# Tuning a minibinder against a bacterial transposase

The target is a bacterial protein containing an IS116/IS110/IS902 transposase C-terminal domain, and the binder is a helical minibinder of 67 residues.

Target sequence: MKDWQGHPLPAQVVRELQQEQERLELVSRQIKELTVMRQARMKAVKQEEAAPAAERWAVKLSRVRGVGEDTAWKLGHEFFGWRQFRNRREVGSAAGLTGSPYSSGDSHREQGISKAGNARVRHVMTELAWRWLQFQPESALAKWYNDRFGKGTSRMRRVGIVALARRVLIALWRYGAQDVIPEGALVKA

Starting binder: SDPIDEVADAFERYVDENSDNPEERRAFKASSRRALRIFRRFPAFADSEEGVKVLEEFFERNKKLIQ

Predicted structure:
């Protein structure tokens, strides 16, 4: 191996980083193209009374501060838009956002969601719960979280975020299905 | 802690703060981790001021892609 005036080690690192840079530039461009296409479709959906349910959900949820257009699109297509929920218990159970001991004894109540679909929604909602605290600090849900978990250990705060994710998902369901704005939350025009 | 880990942590924090798109955040963080794996094969360079600067410049270019 060489370094110092010989330079093969630094040059190899630079070449591999250049390859990684080119890979990331391509992936970034593809993500931006899809984002632009989604934004254009979401604007068009506002003018279409017959747009698919998943897309109508995405447009409505994206008005909630902290729910980005990509997140709203995923929730509409992967959760809210392909089935109707009768109540908040069904919503929370369908997403698997519980550490309930009932899941081990009553697993049939969670069989309505594929394992892969459950994992994707759970991931999206966990990330959104953190963003909810950032963008909706005056909402009742953020205040509830901070009062109960905000002064806790890092572990307790991470446990609390799952509970928040479930409550945010249910609040978003009520907003999309029943036009109930989450208490104290900011919604864009 | 290793200087390259601190540089990567700062970059990943920037990604979290500056991207609303979870797929974008995931892609950029995965790229950061691949860059660290490259550097870990060359520990003398990774510990050097030159190595840290090369990684910092790599991340500065990547920040521009998020804009």
């Amino acid at each position: 191996m060489k370094d110092w005036q010989g330079h093969p080690l630094p040059a190899q690192v630079v070449r591999e980083l250049q390859q990684e840079q080119e890979r990331l530039e391509l992936v970034s461009r593809q993500i931006k193209e899809l984002t632009v296409m989604r934004q254009a479709r979401m604007k068009a959906v506002k003018q279409e009374e017959a747009a698919p349910a998943a897309e109508r959900w995405a447009v409505k949820l994206s008005r909630v501060r902290g729910v980005g257009e990509d997140t709203a699109w995923k929730l509409g297509h992967e959760f809210f838009g392909w089935r109707q929920f009768r109540n908040r218990r069904e919503v929370g159970s369908a997403a698997g956002l519980t550490g309930s001991p009932y899941s081990s004894g009553d697993s049939h109540r969670e069989q309505g969601i594929s394992k892969a679909g459950n994992a994707r929604v759970r991931h999206v909602m966990t990330e959104l719960a953190w963003r909810w605290l950032q963008f909706q600090p005056e909402s009742a849900l953020a205040k509830w979280y901070n009062d109960r978990f905000g002064k806790g250990t890092s572990r307790m705060r991470r446990v609390g975020i799952v509970a928040l994710a479930r409550r945010v998902l249910i609040a978003l369901w009520r907003y999309g299905a029943q036009d109930v704005i989450p208490e104290g939350a900011l919604v864009k025009a | 802690s290793d200087p390259i880990d601190e540089v990567a942590d700062a970059f990943e924090r920037y990604v979290d703060e500056n991207s609303d798109n979870p797929e974008e955040r995931r892609a950029f963080k995965a790229s950061s981790r691949r860059a660290l794996r490259i550097f870990r094969r060359f520990p003398a360079f990774a510990d050097s001021e030159e190595g840290v600067k090369v990684l910092e410049e790599f991340f500065e270019r990547n920040k521009k892609l998020i804009q």

The site is mostly helical. One stretch of the target presents nonpolar V13, L17 and L24 among polar E16, E20 and Q21, and the binder lays helices 2, 3 and 4 against it. The binder's first loop and the start of helix 2 meet a charged region that includes target D70, K74, E127 and R131.

All structures and binding effects described here are computed predictions, not measurements. Each variant is built on the baseline, the best design so far, and compared with it. Substitutions always refer to the binder.

## 1. E24Q/V54I

Q: Would E24Q/V54I be considered an affinity-maturing change?

A: No, predicted affinity stays flat. Binder E24, in helix 2, only grazes target S28, I31 and K32, and glutamine grazes just I31. In helix 4, position 54 stays at the fringe of target V14 and L17. Neither substitution builds a firm contact, and the starting design remains the baseline.

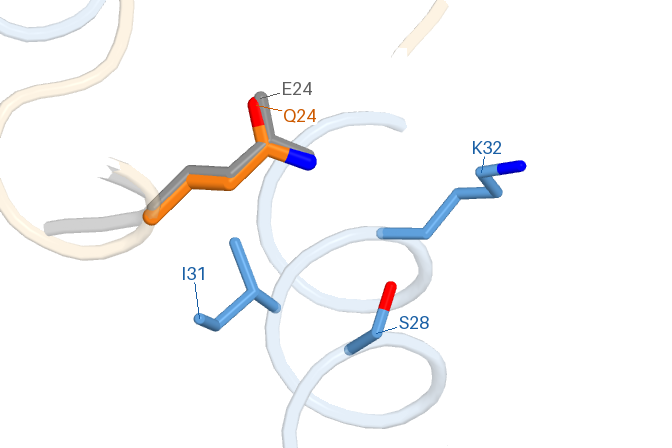
E24Q is shown with the old side chain in gray, the new one in orange, and target S28, I31 and K32 in blue. Each close-up shows one of several predicted models, with close polar atoms joined by dashes; some don't hold up in repeat predictions, and the text doesn't count them.

## 2. P22S

Q: Would the P22S variant outcompete the baseline for the target?

A: Yes, plausibly it would, and by a wide predicted margin. At the start of helix 2, proline makes only glancing contact with target D70, T71, K74 and E127. Serine hydrogen-bonds to D70 through both backbone and side chain.

Proline has neither a backbone NH nor a hydroxyl to offer a carboxylate, so these new donors probably explain the gain, even though binder E23 now sits near the like-charged target D70. P22S joins the baseline.

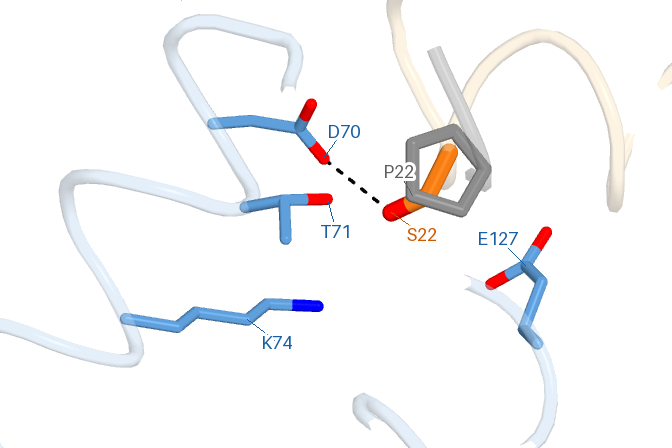
P22S is shown with target D70, T71, K74 and E127.

## 3. S31F/S48T

Q: Does S31F/S48T compromise binding relative to the baseline?

A: No, it is predicted to match it. In helix 2, phenylalanine rests against target E20 and L24 as serine does, but gives up the hydrogen bond to E20. Loop position 48 has no lasting contact either way. Nearby packing shifts, and the pair is not kept.

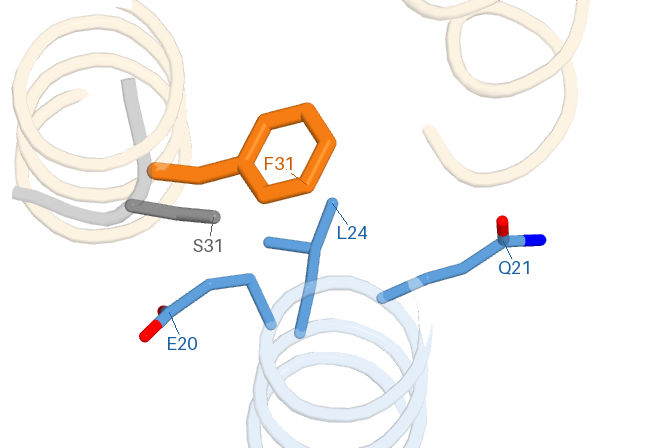
S31F is shown with target E20, Q21 and L24.

## 4. G51A

Q: Should G51A be considered a gain-of-binding variant?

A: No, the computed effect is neutral. Alanine generally suits a helix better than glycine, but neither engages the target from this spot in helix 4. The baseline keeps glycine.

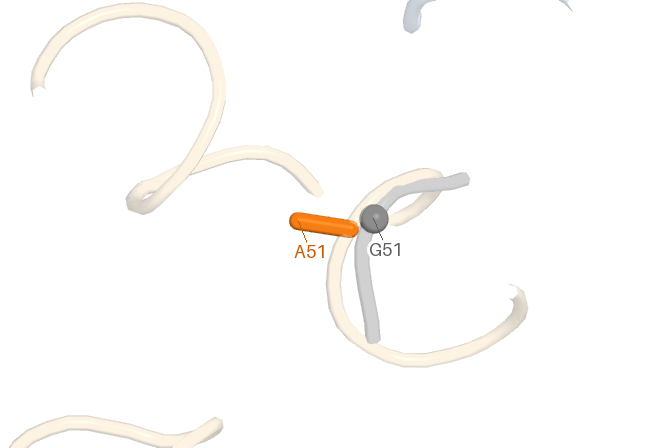
G51A is shown with no target residue close enough to draw.

## 5. F58N

Q: If we introduce F58N, should we expect the binder to improve?

A: No, expect no meaningful change. Binder F58, in helix 4, lies against target L17, E20 and Q21. Asparagine loses the E20 contact but adds a hydrogen bond to Q21, while binder R61 replaces N62 as another hydrogen-bond partner of that glutamine. Polar bonding may offset the missing ring. The baseline stands.

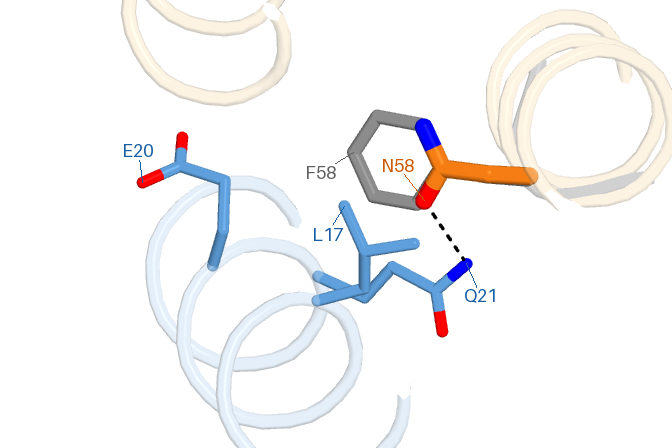
F58N is shown with target L17, E20 and Q21.

## 6. N21S/F58M

Q: Is binding lost with N21S/F58M?

A: No, predicted binding is preserved. In the binder's first loop, N21 hydrogen-bonds to target T35 and leans on target D70. Serine bonds to D70 instead, and the side chain of binder S22 switches to target E127. Binder E23 also gains a salt bridge to target R38.

Methionine at 58 covers the same target residues as phenylalanine. This looks like an even trade, and neither substitution is kept.

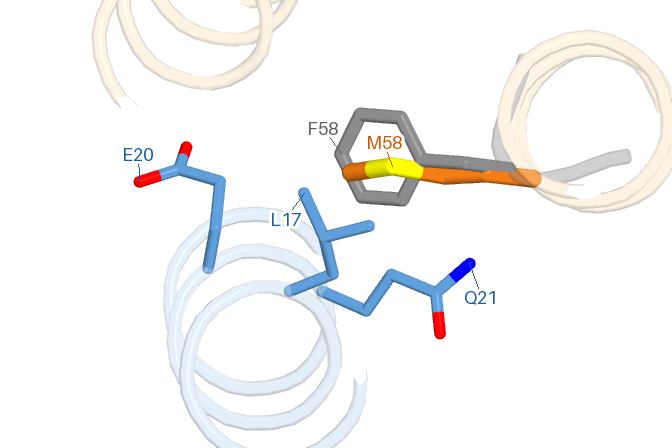
F58M is shown with target L17, E20 and Q21.

## 7. V54I

Q: Would V54I on its own mature affinity?

A: No, modelled affinity stays flat. The larger isoleucine settles against target V14, which valine only brushes. That extra packing is apparently too little to matter, so valine stays.

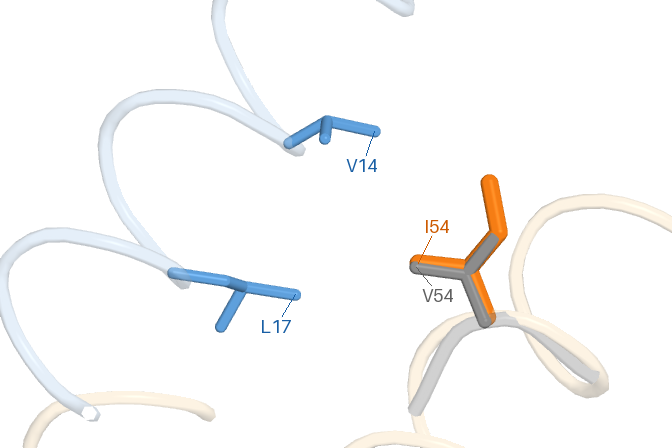
V54I is shown with target V14 and L17.

## 8. R25H

Q: Would the R25H variant outcompete the baseline?

A: No, it is predicted to lose by a wide margin. Binder R25, in helix 2, forms a salt bridge with target E127 and lies against target R131 despite their shared charge. Histidine holds no stable contact, and the salt bridge from binder D20 to target R131 disappears too.

Shorter and mostly uncharged, histidine probably cannot sustain this network of alternating charges. Arginine stays.

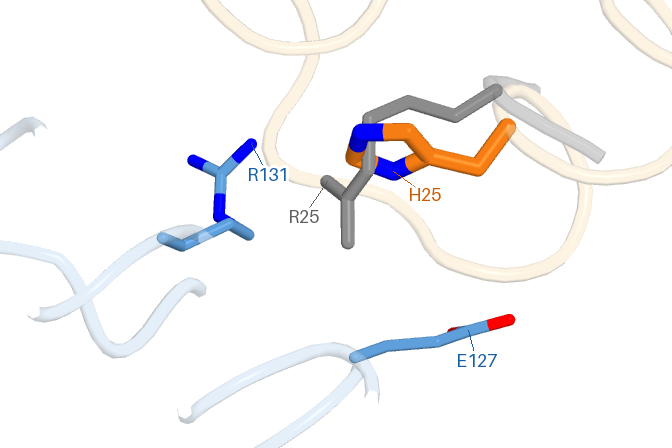
R25H is shown with target E127 and R131.

## 9. F45Y

Q: Does F45Y compromise binding?

A: No, it matches the baseline in the predictions. From helix 3, either ring sits against target P10 and V13, and the added hydroxyl finds no evident partner. The substitution is not carried forward.

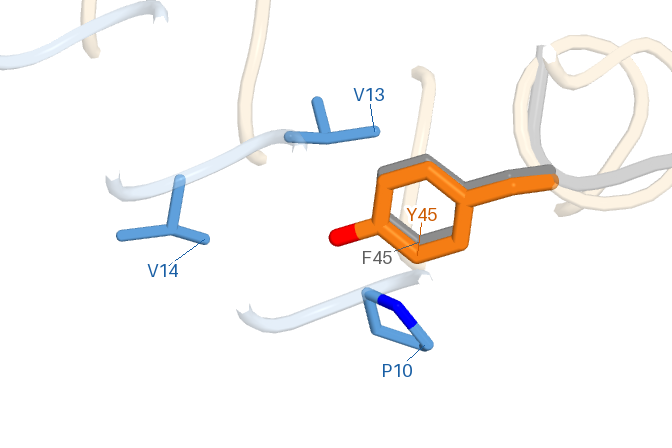
F45Y is shown with target P10, V13 and V14.

## 10. I38K

Q: Should I38K count as a gain-of-binding variant?

A: No, predicted binding is unchanged. Binder I38, in helix 2, touches target V13 and E16. Lysine keeps only the E16 contact and, despite the opposite charges, forms no salt bridge. Isoleucine stays.

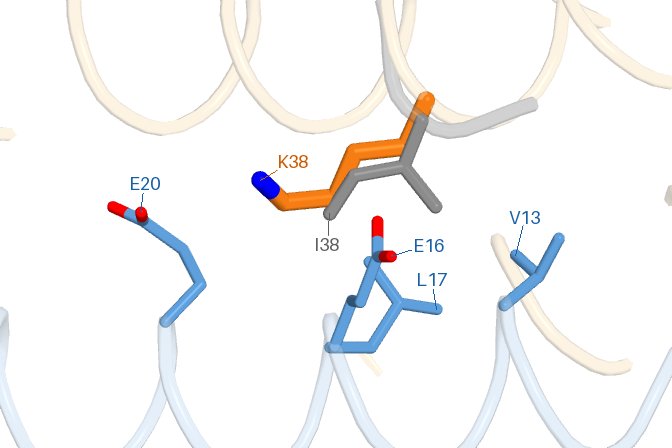
I38K is shown with target V13, E16, L17 and E20.

## 11. N21M/L65A

Q: If we introduce N21M/L65A, should we expect an improvement?

A: No, expect a large decline. Methionine at 21 lies across target I31, T35 and D70 but forfeits the hydrogen bond to T35. In helix 4, alanine at 65 retains the backbone hydrogen bond to target K32 but loses leucine's packing against target L24 and E25.

Either loss could matter, and the two cannot be separated here. The pair is dropped.

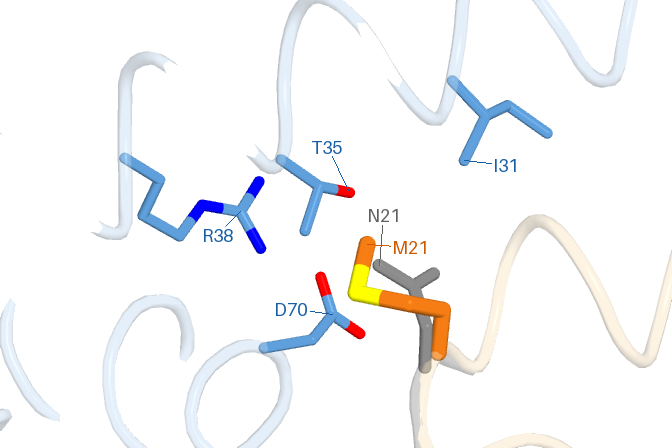
N21M is shown with target I31, T35, R38 and D70.

## 12. F45I

Q: Is binding lost with F45I?

A: No, computed binding is preserved. Isoleucine still reaches target P10 but no longer V13. Elsewhere, binder F39 also loses target V13, while binder I38 picks up target L17. An aromatic ring seems optional at 45, and the baseline is unchanged.

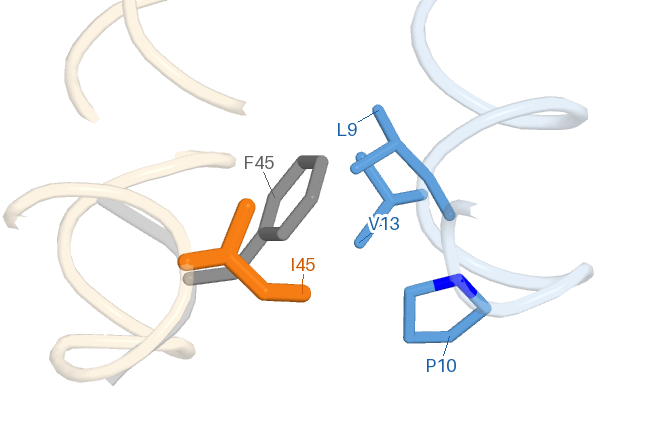
F45I is shown with target L9, P10 and V13.

## 13. F39M/F45Y

Q: Would F39M/F45Y be an affinity-maturing change?

A: No, predicted affinity holds level. Binder F39, in helix 2, presses against target V13 and L17, whereas methionine only skims them. Tyrosine at 45 preserves contact with target P10 and V13. Binder I38 gains target L17, which may compensate. Neither substitution is adopted.

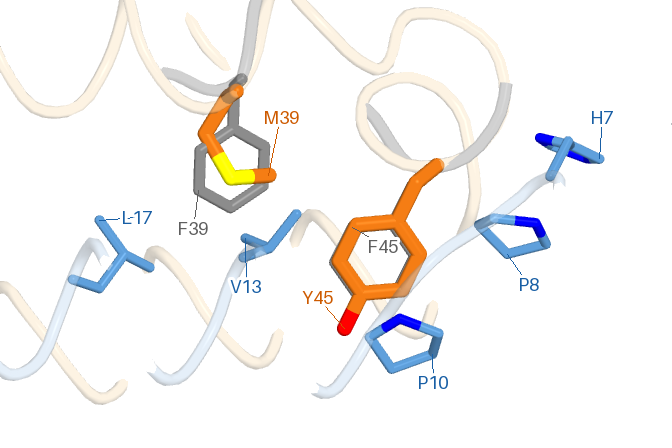
F39M and F45Y are shown with target H7, P8, P10, V13 and L17.

## 14. F58R

Q: Would the F58R variant outcompete the baseline?

A: Plausibly not; the predictions have them evenly matched. Arginine loses phenylalanine's contact with target E20 but still lies along target L17 and Q21, hydrogen-bonding to Q21 and the L17 backbone. Its long side chain may stand in for part of the ring. Phenylalanine stays.

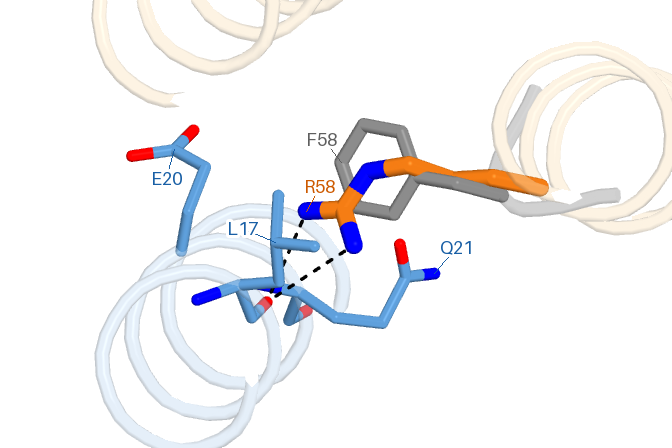
F58R is shown with target L17, E20 and Q21.

## 15. D16L/S31F

Q: Does D16L/S31F compromise binding relative to the baseline?

A: No, it is a predicted improvement. Binder D16, in helix 1, offers only a backbone hydrogen bond to target R131. Leucine keeps that bond and nestles against target E127, W130 and R131, while neighboring binder E17 engages target Q134. Phenylalanine at 31 again contacts target E20 and L24 without serine's hydrogen bond.

Leucine plausibly suits the tryptophan ring and the hydrocarbon stems of the charged residues. S31F is neutral alongside S48T, but D16L is never tested alone, so the gain belongs to the pair. Both join the baseline.

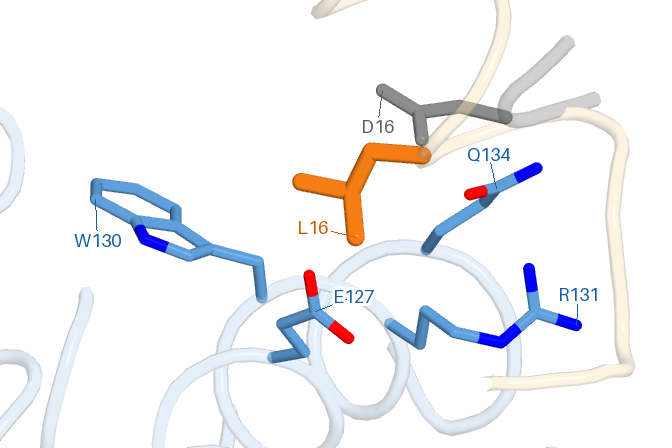
D16L is shown with target E127, W130, R131 and Q134.

## The resulting design

The best design overall is D16L/P22S/S31F. It is predicted to bind far better than the starting binder, and its interface is modelled with confidence.

Final binder: SDPIDEVADAFERYVLENSDNSEERRAFKAFSRRALRIFRRFPAFADSEEGVKVLEEFFERNKKLIQ

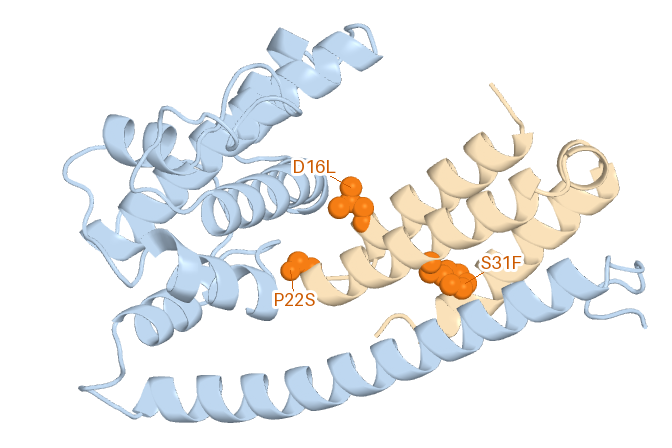
The whole final complex is shown with the target in pale blue, the binder in pale orange, and the side chains that differ from the start as orange spheres.

## What this target wants from a binder

The predictions are clearest in the charged region. They favor a small hydrogen-bond donor at binder position 22, facing target D70, and a long, positive side chain at 25, reaching target E127. They also favor leucine at 16, against target W130, together with phenylalanine at 31, over target E20 and L24.

Binder positions 38, 39, 45 and 58 cover the stretch from target L9 to Q21. Nonpolar side chains serve there, but the alternatives tried are tolerated without predicted gain, including asparagine and arginine at 58. Small changes at binder positions 24, 48, 51 and 54 show no benefit either.

The predictions argue against returning to proline at 22, placing histidine at 25, or combining methionine at 21 with alanine at 65. Until that pair is separated, the cautious choice is a small polar residue at 21 and a leucine-sized nonpolar one at 65.